Scientist: The target is a DoxX family membrane protein from Solirubrobacterales, and the binder is an 87-residue minibinder.

Target sequence: MRVLTRSAGPAFVVAGLLHFLKPRLYEAIMPDGLPAHRALVYASGVAEIAGGAGLMAADPRVRRWAGRWLVATLAGVFPANVHMARHAERYPDIPGGRTTLLARLPLQGAFAAWVLAAGHRSG

Starting design: SARARREMYRTILTILVFVYLQYGAFLAPPVIKLVKKLKKMAYEDAKAAGDDARAERIEEKYTKLIEALKNGDPIKVFVDLMAIAND

This is the structural model for those sequences.
């Protein structure tokens, strides 16, 4: 358990950094109707880096708010995950196809629980 | 220390699997390659410490995780990660 709660901060920092290193990956999964795809990719990347860094803070209050911030971030990107699952035919290279995209939806809940636990870690 | 290295392996693995679960097919080959390297490092560290039981558990559990990563089964990937993290 402690390995998992201490890993959440770095994991989200790495994930957020990937938004800036590989923005085309994230643009490919965005709903077609959303404007300014690159800006949304960068904004979500900033949110993940900020939250991940906050989970690494020494101050427990900062860690708790970072966890809440990351839950809000996950909630904000959840519609894009639903969109992918509803349009699985657009992603033929994903192993497992629609089943994989559907399985990712409850995993977002597990990620939310993970960042909340990390925000409430002692020490 | 040996404990610090074991915790480091588990932390790196957790980060790699999280990246895989969020970005799946786009990053699967490099993640699988790095997980295989991590398995080898953890296995050799256990063998060098004389802990053959741990080395065998590492081989078994990481192999299961690698197969789940290749098959694109995200629930099994999550379950197999938890088995390693709790060991």
């Amino acid at each position: 358990m402690r390995v998992l709660t201490r890993s959440a901060g770095p994991a989200f920092v790495v994930a957020g950094l990937l938004h800036f290193l590989k923005p085309r990956l994230y643009e490919a999964i965005m709903p077609d109707g959303l404007p300014a795809h690159r800006a949304l990719v960068y904004a979500s990347g900033v949110a993940e880096i900020a939250g991940g860094a906050g989970l690494m803070a020494a101050d427990p209050r900062v860690r708790r708010w970072a966890g809440r911030w990351l839950v809000a971030t996950l909630a904000g990107v959840f519609p894009a995950n639903v969109h992918m699952a509803r349009h699985a035919e657009r992603y033929p290279d994903i192993p497992g196809g629609r089943t994989t995209l559907l399985a990712r939806l409850p995993l977002q809940g597990a990620f939310a629980a993970w960042v909340l636990a990390a925000g409430h870690r002692s020490g | 220390s040996a404990r610090a290295r074991r915790e480091m392996y588990r932390t790196i693995l957790t980060i790699l699997v999280f990246v895989y679960l969020q970005y799946g097919a786009f990053l699967a080959p490099p993640v699988i390659k790095l997980v295989k390297k991590l398995k080898k490092m953890a296995y050799e560290d256990a063998k060098a410490a004389g802990d053959d039981a741990r080395a065998e558990r590492i081989e078994e559990k990481y192999t299961k995780l690698i197969e789940a990563l290749k098959n694109g089964d995200p629930i099994k990937v999550f379950v197999d990660l938890m088995a390693i993290a709790n060991d």

How does this design sit?

Colleague: All the structures and binding outcomes here are computed predictions, not measurements. Binder helix 1 lies along a largely hydrophobic surface, with F18 nestled among target A11, F12, F111 and W114, and Q22 hydrogen bonding to target R104 and Q108. The following loop passes target I94 and P95, helix 2 meets target L25, and helix 4 rests F78 against target L107 and A110.

Scientist: What does F18H/L27I/F78G do to the binder?

Colleague: The modelled interaction gets far weaker, so the start remains the running best. The binder has no reliable placement. Losing the phenyl rings at 18 and 78 plausibly removes hydrophobic support, but this trial cannot separate the three changes.

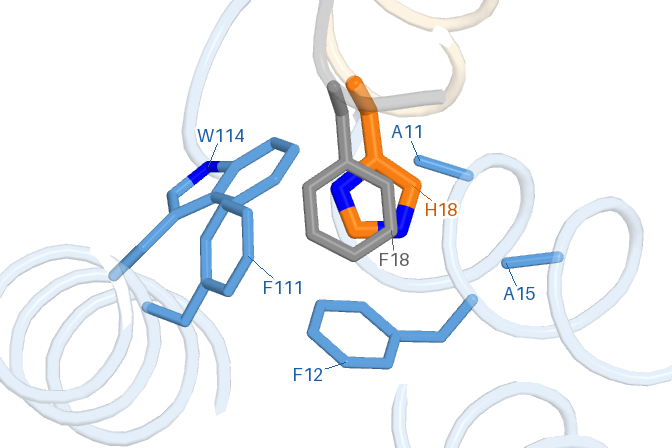
F18H with target A11, F12, A15, F111 and W114, showing the old side chain in gray, the new one in orange and target residues in blue. Here and below, any dashes link polar atoms that lie close in one sampled model; the discussion ignores those that don't recur across predictions.

Scientist: What about T63S, in helix 3?

Colleague: It is predicted to be neutral and is not kept. Neither residue steadily touches the target, which may explain the tolerance, although binder L27 loses contact with target L25.

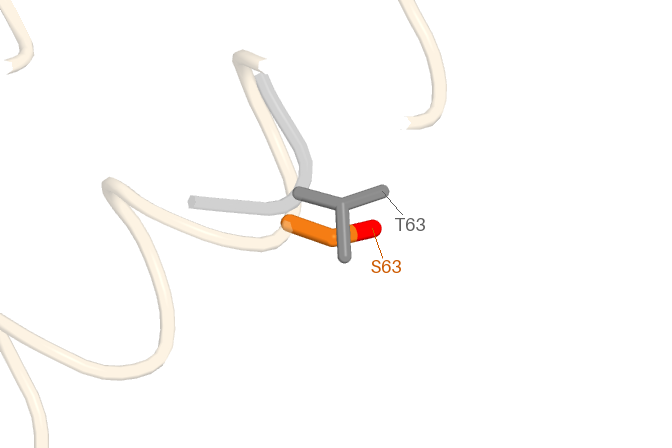
T63S, with no target residue close enough to draw.

Scientist: And G24A/F26M/A85V?

Colleague: This is expected to be a stronger binder and becomes the running best. In the loop, A24 reaches target I94 and R104, where glycine had no steady contact. In helix 2, M26 keeps target L25 and trades target I29 for A28 and I94. In helix 4, V85 touches target V3 as well as L4. Binder Q22 also switches its hydrogen bond from target Q108 to E48. Better nonpolar packing may help, but no single change can take the credit.

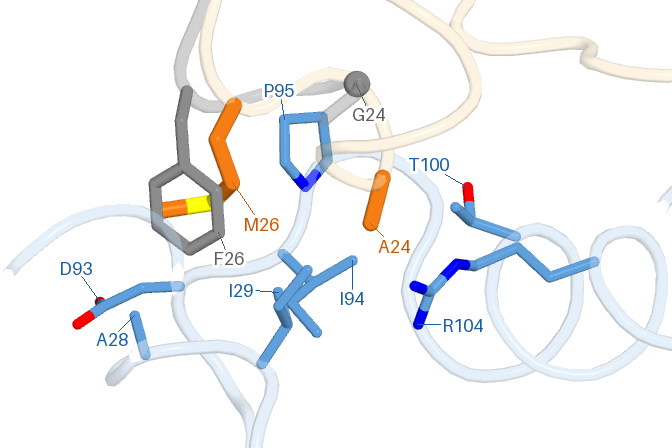
F26M and G24A with target A28, I29, D93, I94, P95, T100 and R104.

Scientist: How does A24S fare?

Colleague: The modelled interaction is about unchanged, so alanine stays. Serine still touches target I94 and hydrogen bonds to target R104, while binder Q22 loses its bond to target E48. The gain and loss may cancel.

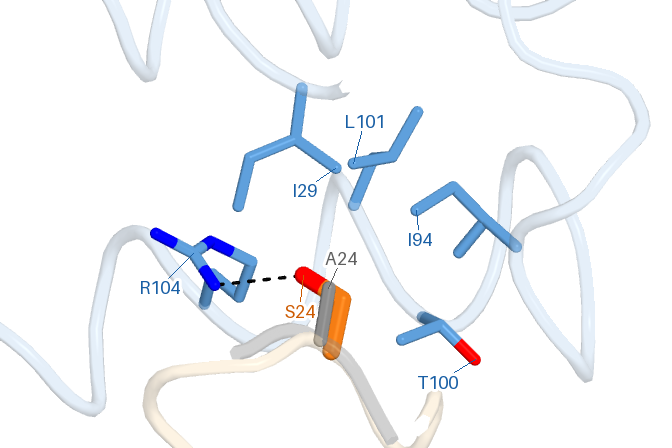
A24S with target I29, I94, T100, L101 and R104.

Scientist: What about A25G, next along the loop?

Colleague: The modelled interaction gets much stronger, and glycine is carried forward. Alanine leaned on target P95, which glycine only grazes, so added contact cannot explain the gain. Perhaps the loop benefits from extra room or a backbone shape that glycine adopts easily.

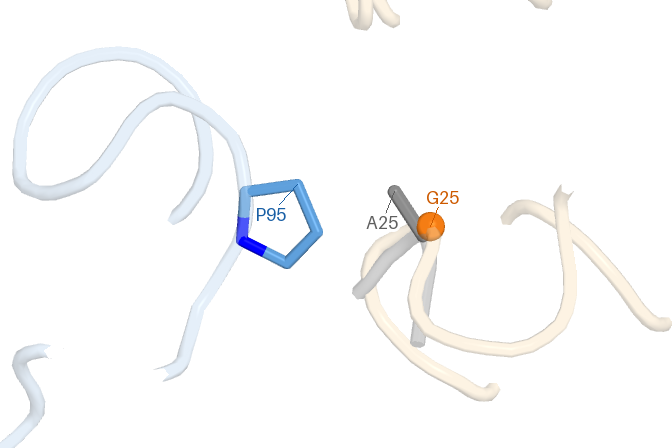
A25G beside target P95.

Scientist: And G25F at the same position?

Colleague: It is predicted to be strongly deleterious, so glycine stays. The ring reaches target I94, P95 and T100, but hydrogen bonds from binder Q22 to target E48 and from binder Y23 to the backbone of target H19 disappear. Although other bonds form, bulk here seems to push neighbouring residues into a poorer arrangement.

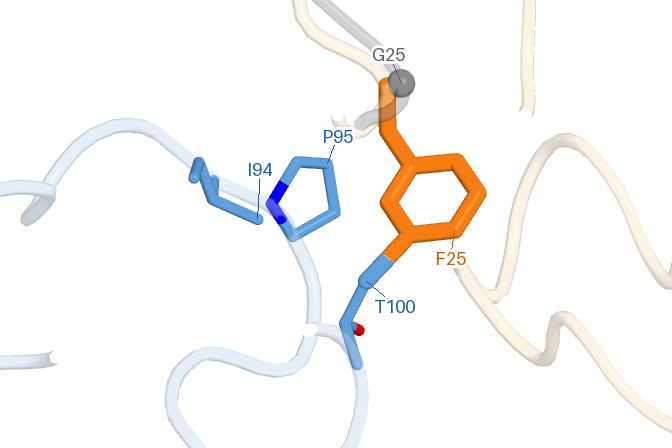
G25F with target I94, P95 and T100.

Scientist: What does T11Y do in helix 1?

Colleague: Predicted binding is about the same, and threonine remains. Threonine touches target S7, while tyrosine also extends to target R6 and P10. Covering more surface evidently need not help.

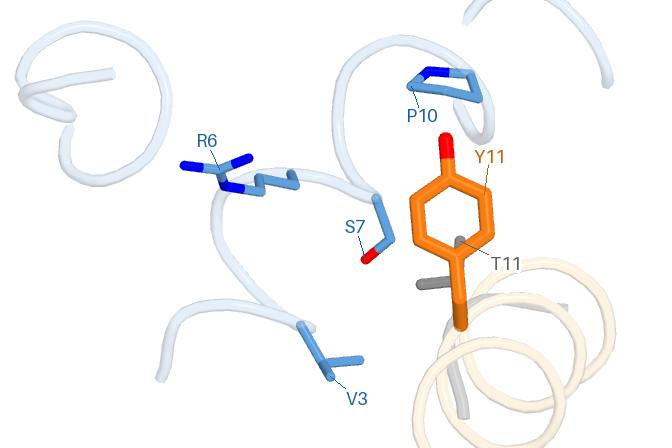
T11Y with target V3, R6, S7 and P10.

Scientist: How about L27E in helix 2?

Colleague: That is expected to be a weaker binder and is set aside. Glutamate still meets target L25, but binder M26 loses that contact, and binder Y23 loses target L18 and H19. A carboxylate is costly to pull out of water, so it probably suits this greasy patch less than leucine does.

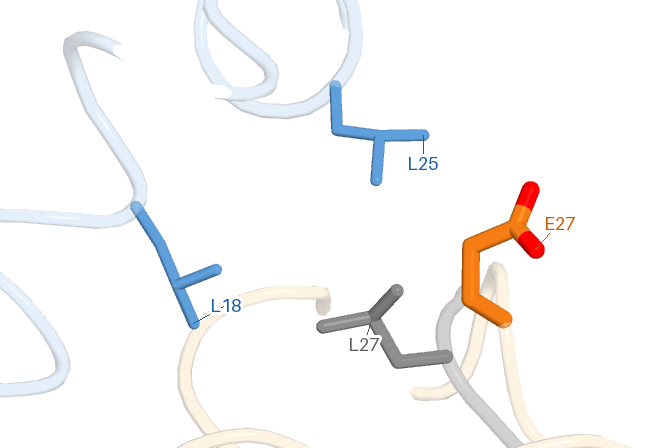
L27E with target L18 and L25.

Scientist: What happens with E7K/Q22S/V85R?

Colleague: The modelled interaction gets weaker, and none of them is kept. K7 touches target V3 as glutamate did. S22 retains the backbone hydrogen bond to target R104 but lacks glutamine's bond to target E48, probably being too short. R85 keeps target L4 and loses target V3. Either loss could matter, as could the added positive charge.

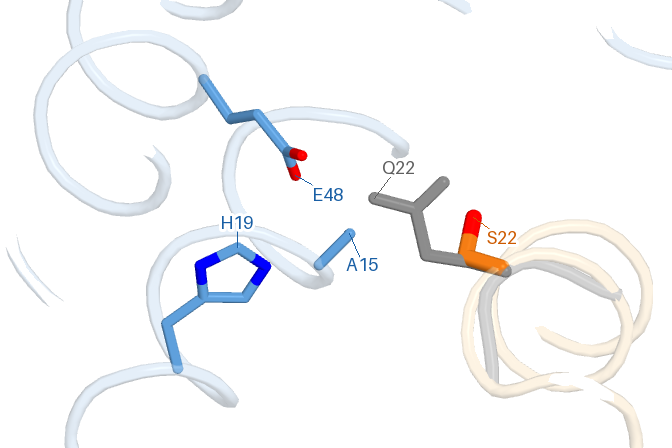
Q22S with target A15, H19 and E48.

Scientist: And L21F, near the end of helix 1?

Colleague: It is predicted to be deleterious, so leucine stays. Both residues lie against target L107 and F111, and F21 even adds a backbone hydrogen bond to target R104. The contacts do not explain the decline, though a rigid ring may fit less comfortably.

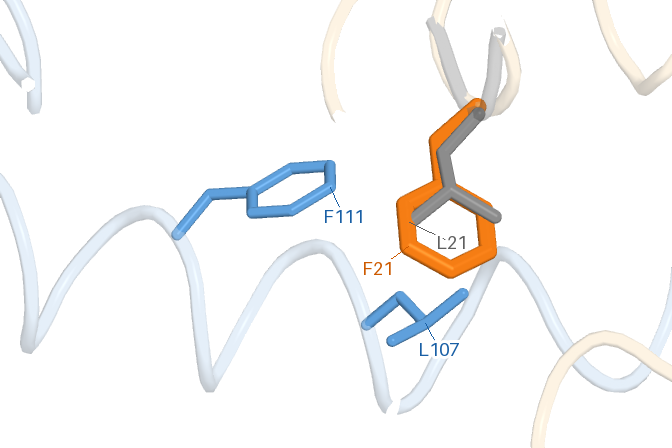
L21F with target L107 and F111.

Scientist: What does M26P do?

Colleague: The modelled interaction gets far weaker, and methionine remains. Proline keeps target L25 but loses target A28, and binder Y23 lets go of target L18 and H19. Proline restricts the backbone and lacks an amide hydrogen, so it may distort the turn into helix 2.

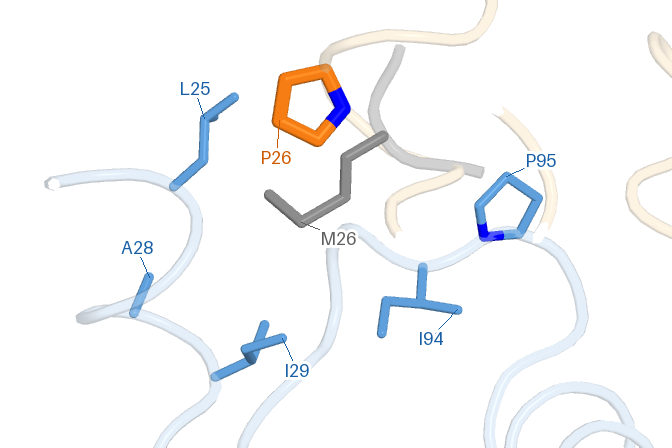
M26P with target L25, A28, I29, I94 and P95.

Scientist: How does L81F fare in helix 4?

Colleague: It is predicted to be neutral and is not adopted. Leucine has no steady target contact, while phenylalanine reaches target L4. Binder M82 and V85 already cover that residue, so the addition may be redundant.

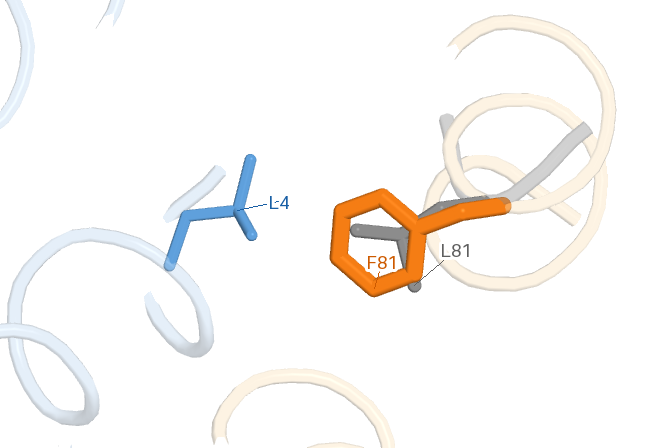
L81F beside target L4.

Scientist: What about R10L in helix 1?

Colleague: This change is predicted to be beneficial and joins the running best. Both side chains rest on target V3, so the difference is probably chemical. Leucine offers valine a nonpolar partner and removes a positive charge from the vicinity of target R2 and R6.

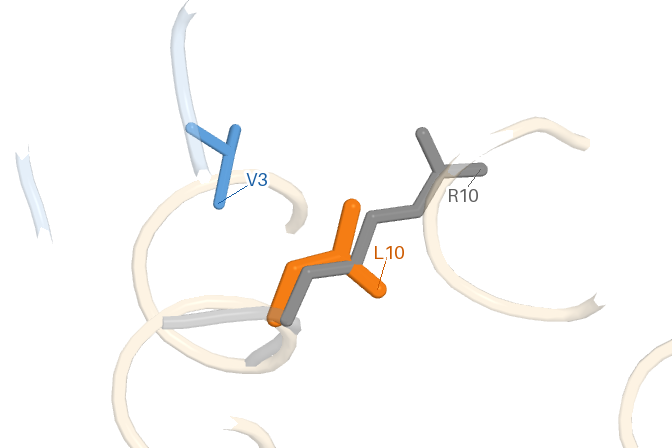
R10L beside target V3.

Scientist: And Y23S, at the end of that helix?

Colleague: The modelled interaction gets stronger, so serine is carried forward. Tyrosine lay against target L18, L25 and Y26, whereas serine just brushes target L25 and I29. Binder V19 now reaches target A15, binder Q22 hydrogen bonds to target Y26, and binder M26 trades target A28 for D93. Removing the ring may let its neighbours settle better.

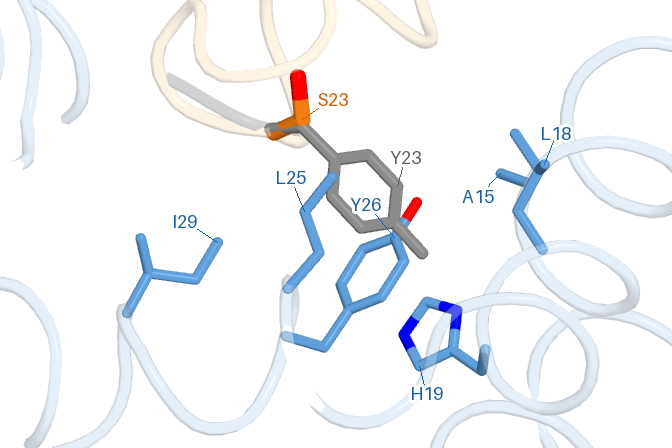
Y23S with target A15, L18, H19, L25, Y26 and I29.

Scientist: What happens with M26G?

Colleague: Expected binding is about level, and methionine stays. Glycine gives up target D93 and scarcely reaches target L25. The side chain thus seems dispensable in this design, which suggests that proline's earlier problem lay in the backbone.

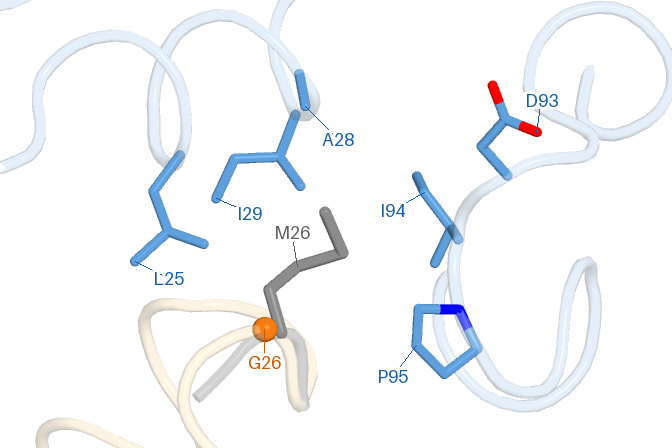
M26G with target L25, A28, I29, D93, I94 and P95.

Scientist: How about F18R/A24G/M82L?

Colleague: It is expected to be a much weaker binder, leaving the running best unchanged. R18 keeps most of phenylalanine's neighbours and forms a salt bridge with target E48, but that may not repay burying a charge among target F12, F111 and W114. G24 also loosens contact with target I94 and R104, and L82 with target L4, so arginine cannot be singled out.

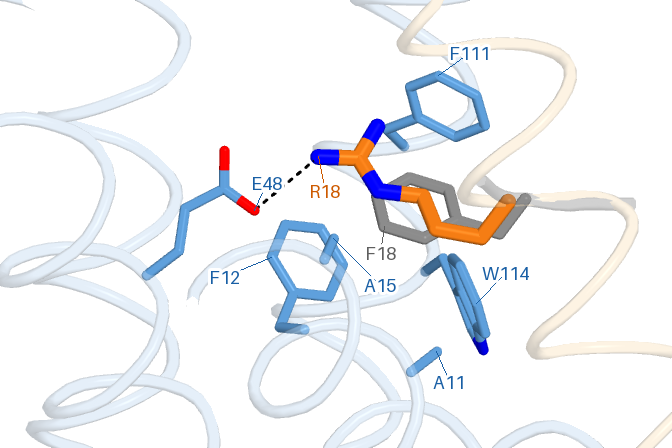
F18R with target A11, F12, A15, E48, F111 and W114.

Scientist: What does F78W do in helix 4?

Colleague: The modelled interaction holds about steady, so phenylalanine remains. Tryptophan keeps target L107 and A110 and adds target F111 and W114. There appears to be room for a larger ring but no clear reward.

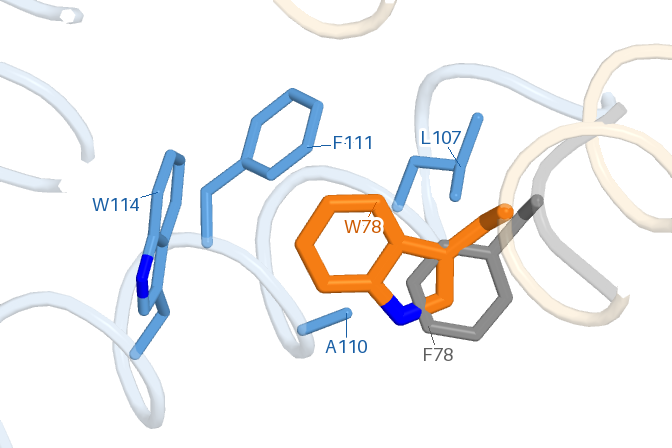
F78W with target L107, A110, F111 and W114.

Scientist: And V19I in helix 1?

Colleague: It is predicted to be neutral, and valine stays. Isoleucine adds target V14 to the contacts with target A15 and L18. Either branched, nonpolar side chain seems adequate.

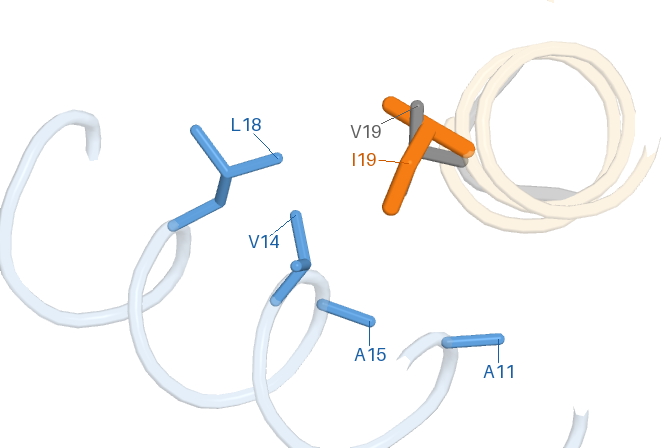
V19I with target A11, V14, A15 and L18.

Scientist: What about M82Y in helix 4?

Colleague: Predicted binding is much the same, so it is not kept. Tyrosine preserves the contact with target L4 and adds target M1, at the chain's end, where extra packing may be worth little.

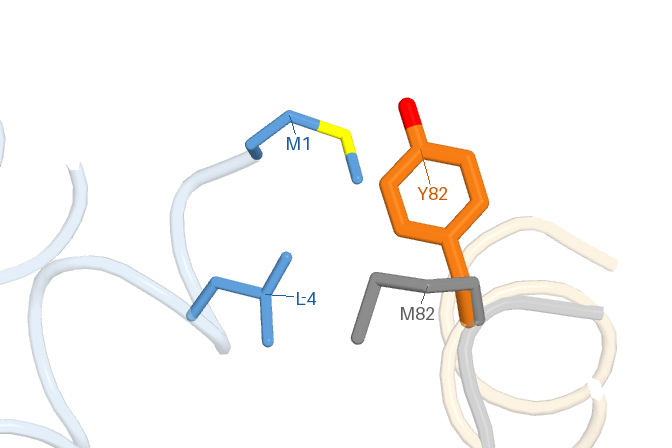
M82Y with target M1 and L4.

Scientist: Which design is best overall?

Colleague: The one carrying R10L/Y23S/G24A/A25G/F26M/A85V. It is expected to be a far stronger binder than the start, and its interface is predicted with confidence.

Final design: SARARREMYLTILTILVFVYLQSAGMLAPPVIKLVKKLKKMAYEDAKAAGDDARAERIEEKYTKLIEALKNGDPIKVFVDLMAIVND

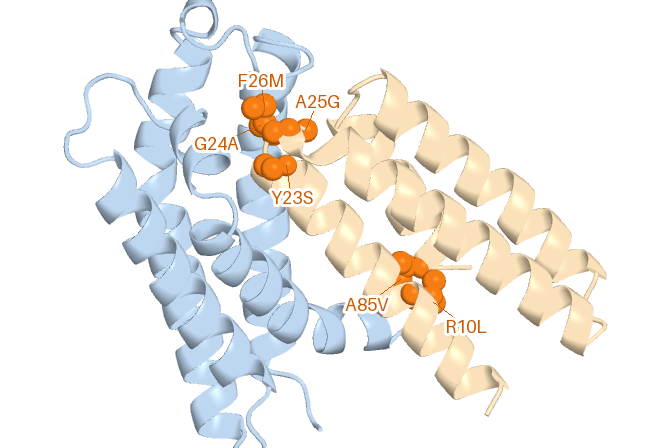
The whole final complex, with the target in pale blue, the binder in pale orange and side chains that differ from the start as orange spheres.

Scientist: So what does this target want from a binder?

Colleague: The predictions favor a mostly hydrophobic face. Binder F18 sits among target F12, F111 and W114, and binder F78 covers target L107 and A110, although the evidence for needing those rings comes from combined changes. Leucine is favored at binder positions 10, 21 and 27, against target V3, F111 and L25 respectively, while M82 and V85 cover target L4. Binder Q22 supplies the polar links, to target Y26, E48 and R104.

Around the binder's loop, the predictions favor small residues: serine at 23, alanine or serine at 24, and especially glycine at 25. They disfavor phenylalanine at 21 or 25, proline at 26, and charge against nonpolar patches, as at 10 and 27 and possibly 18. Larger side chains at 11, 19, 78, 81 and 82 are tolerated, but their extra contacts bring no clear predicted gain.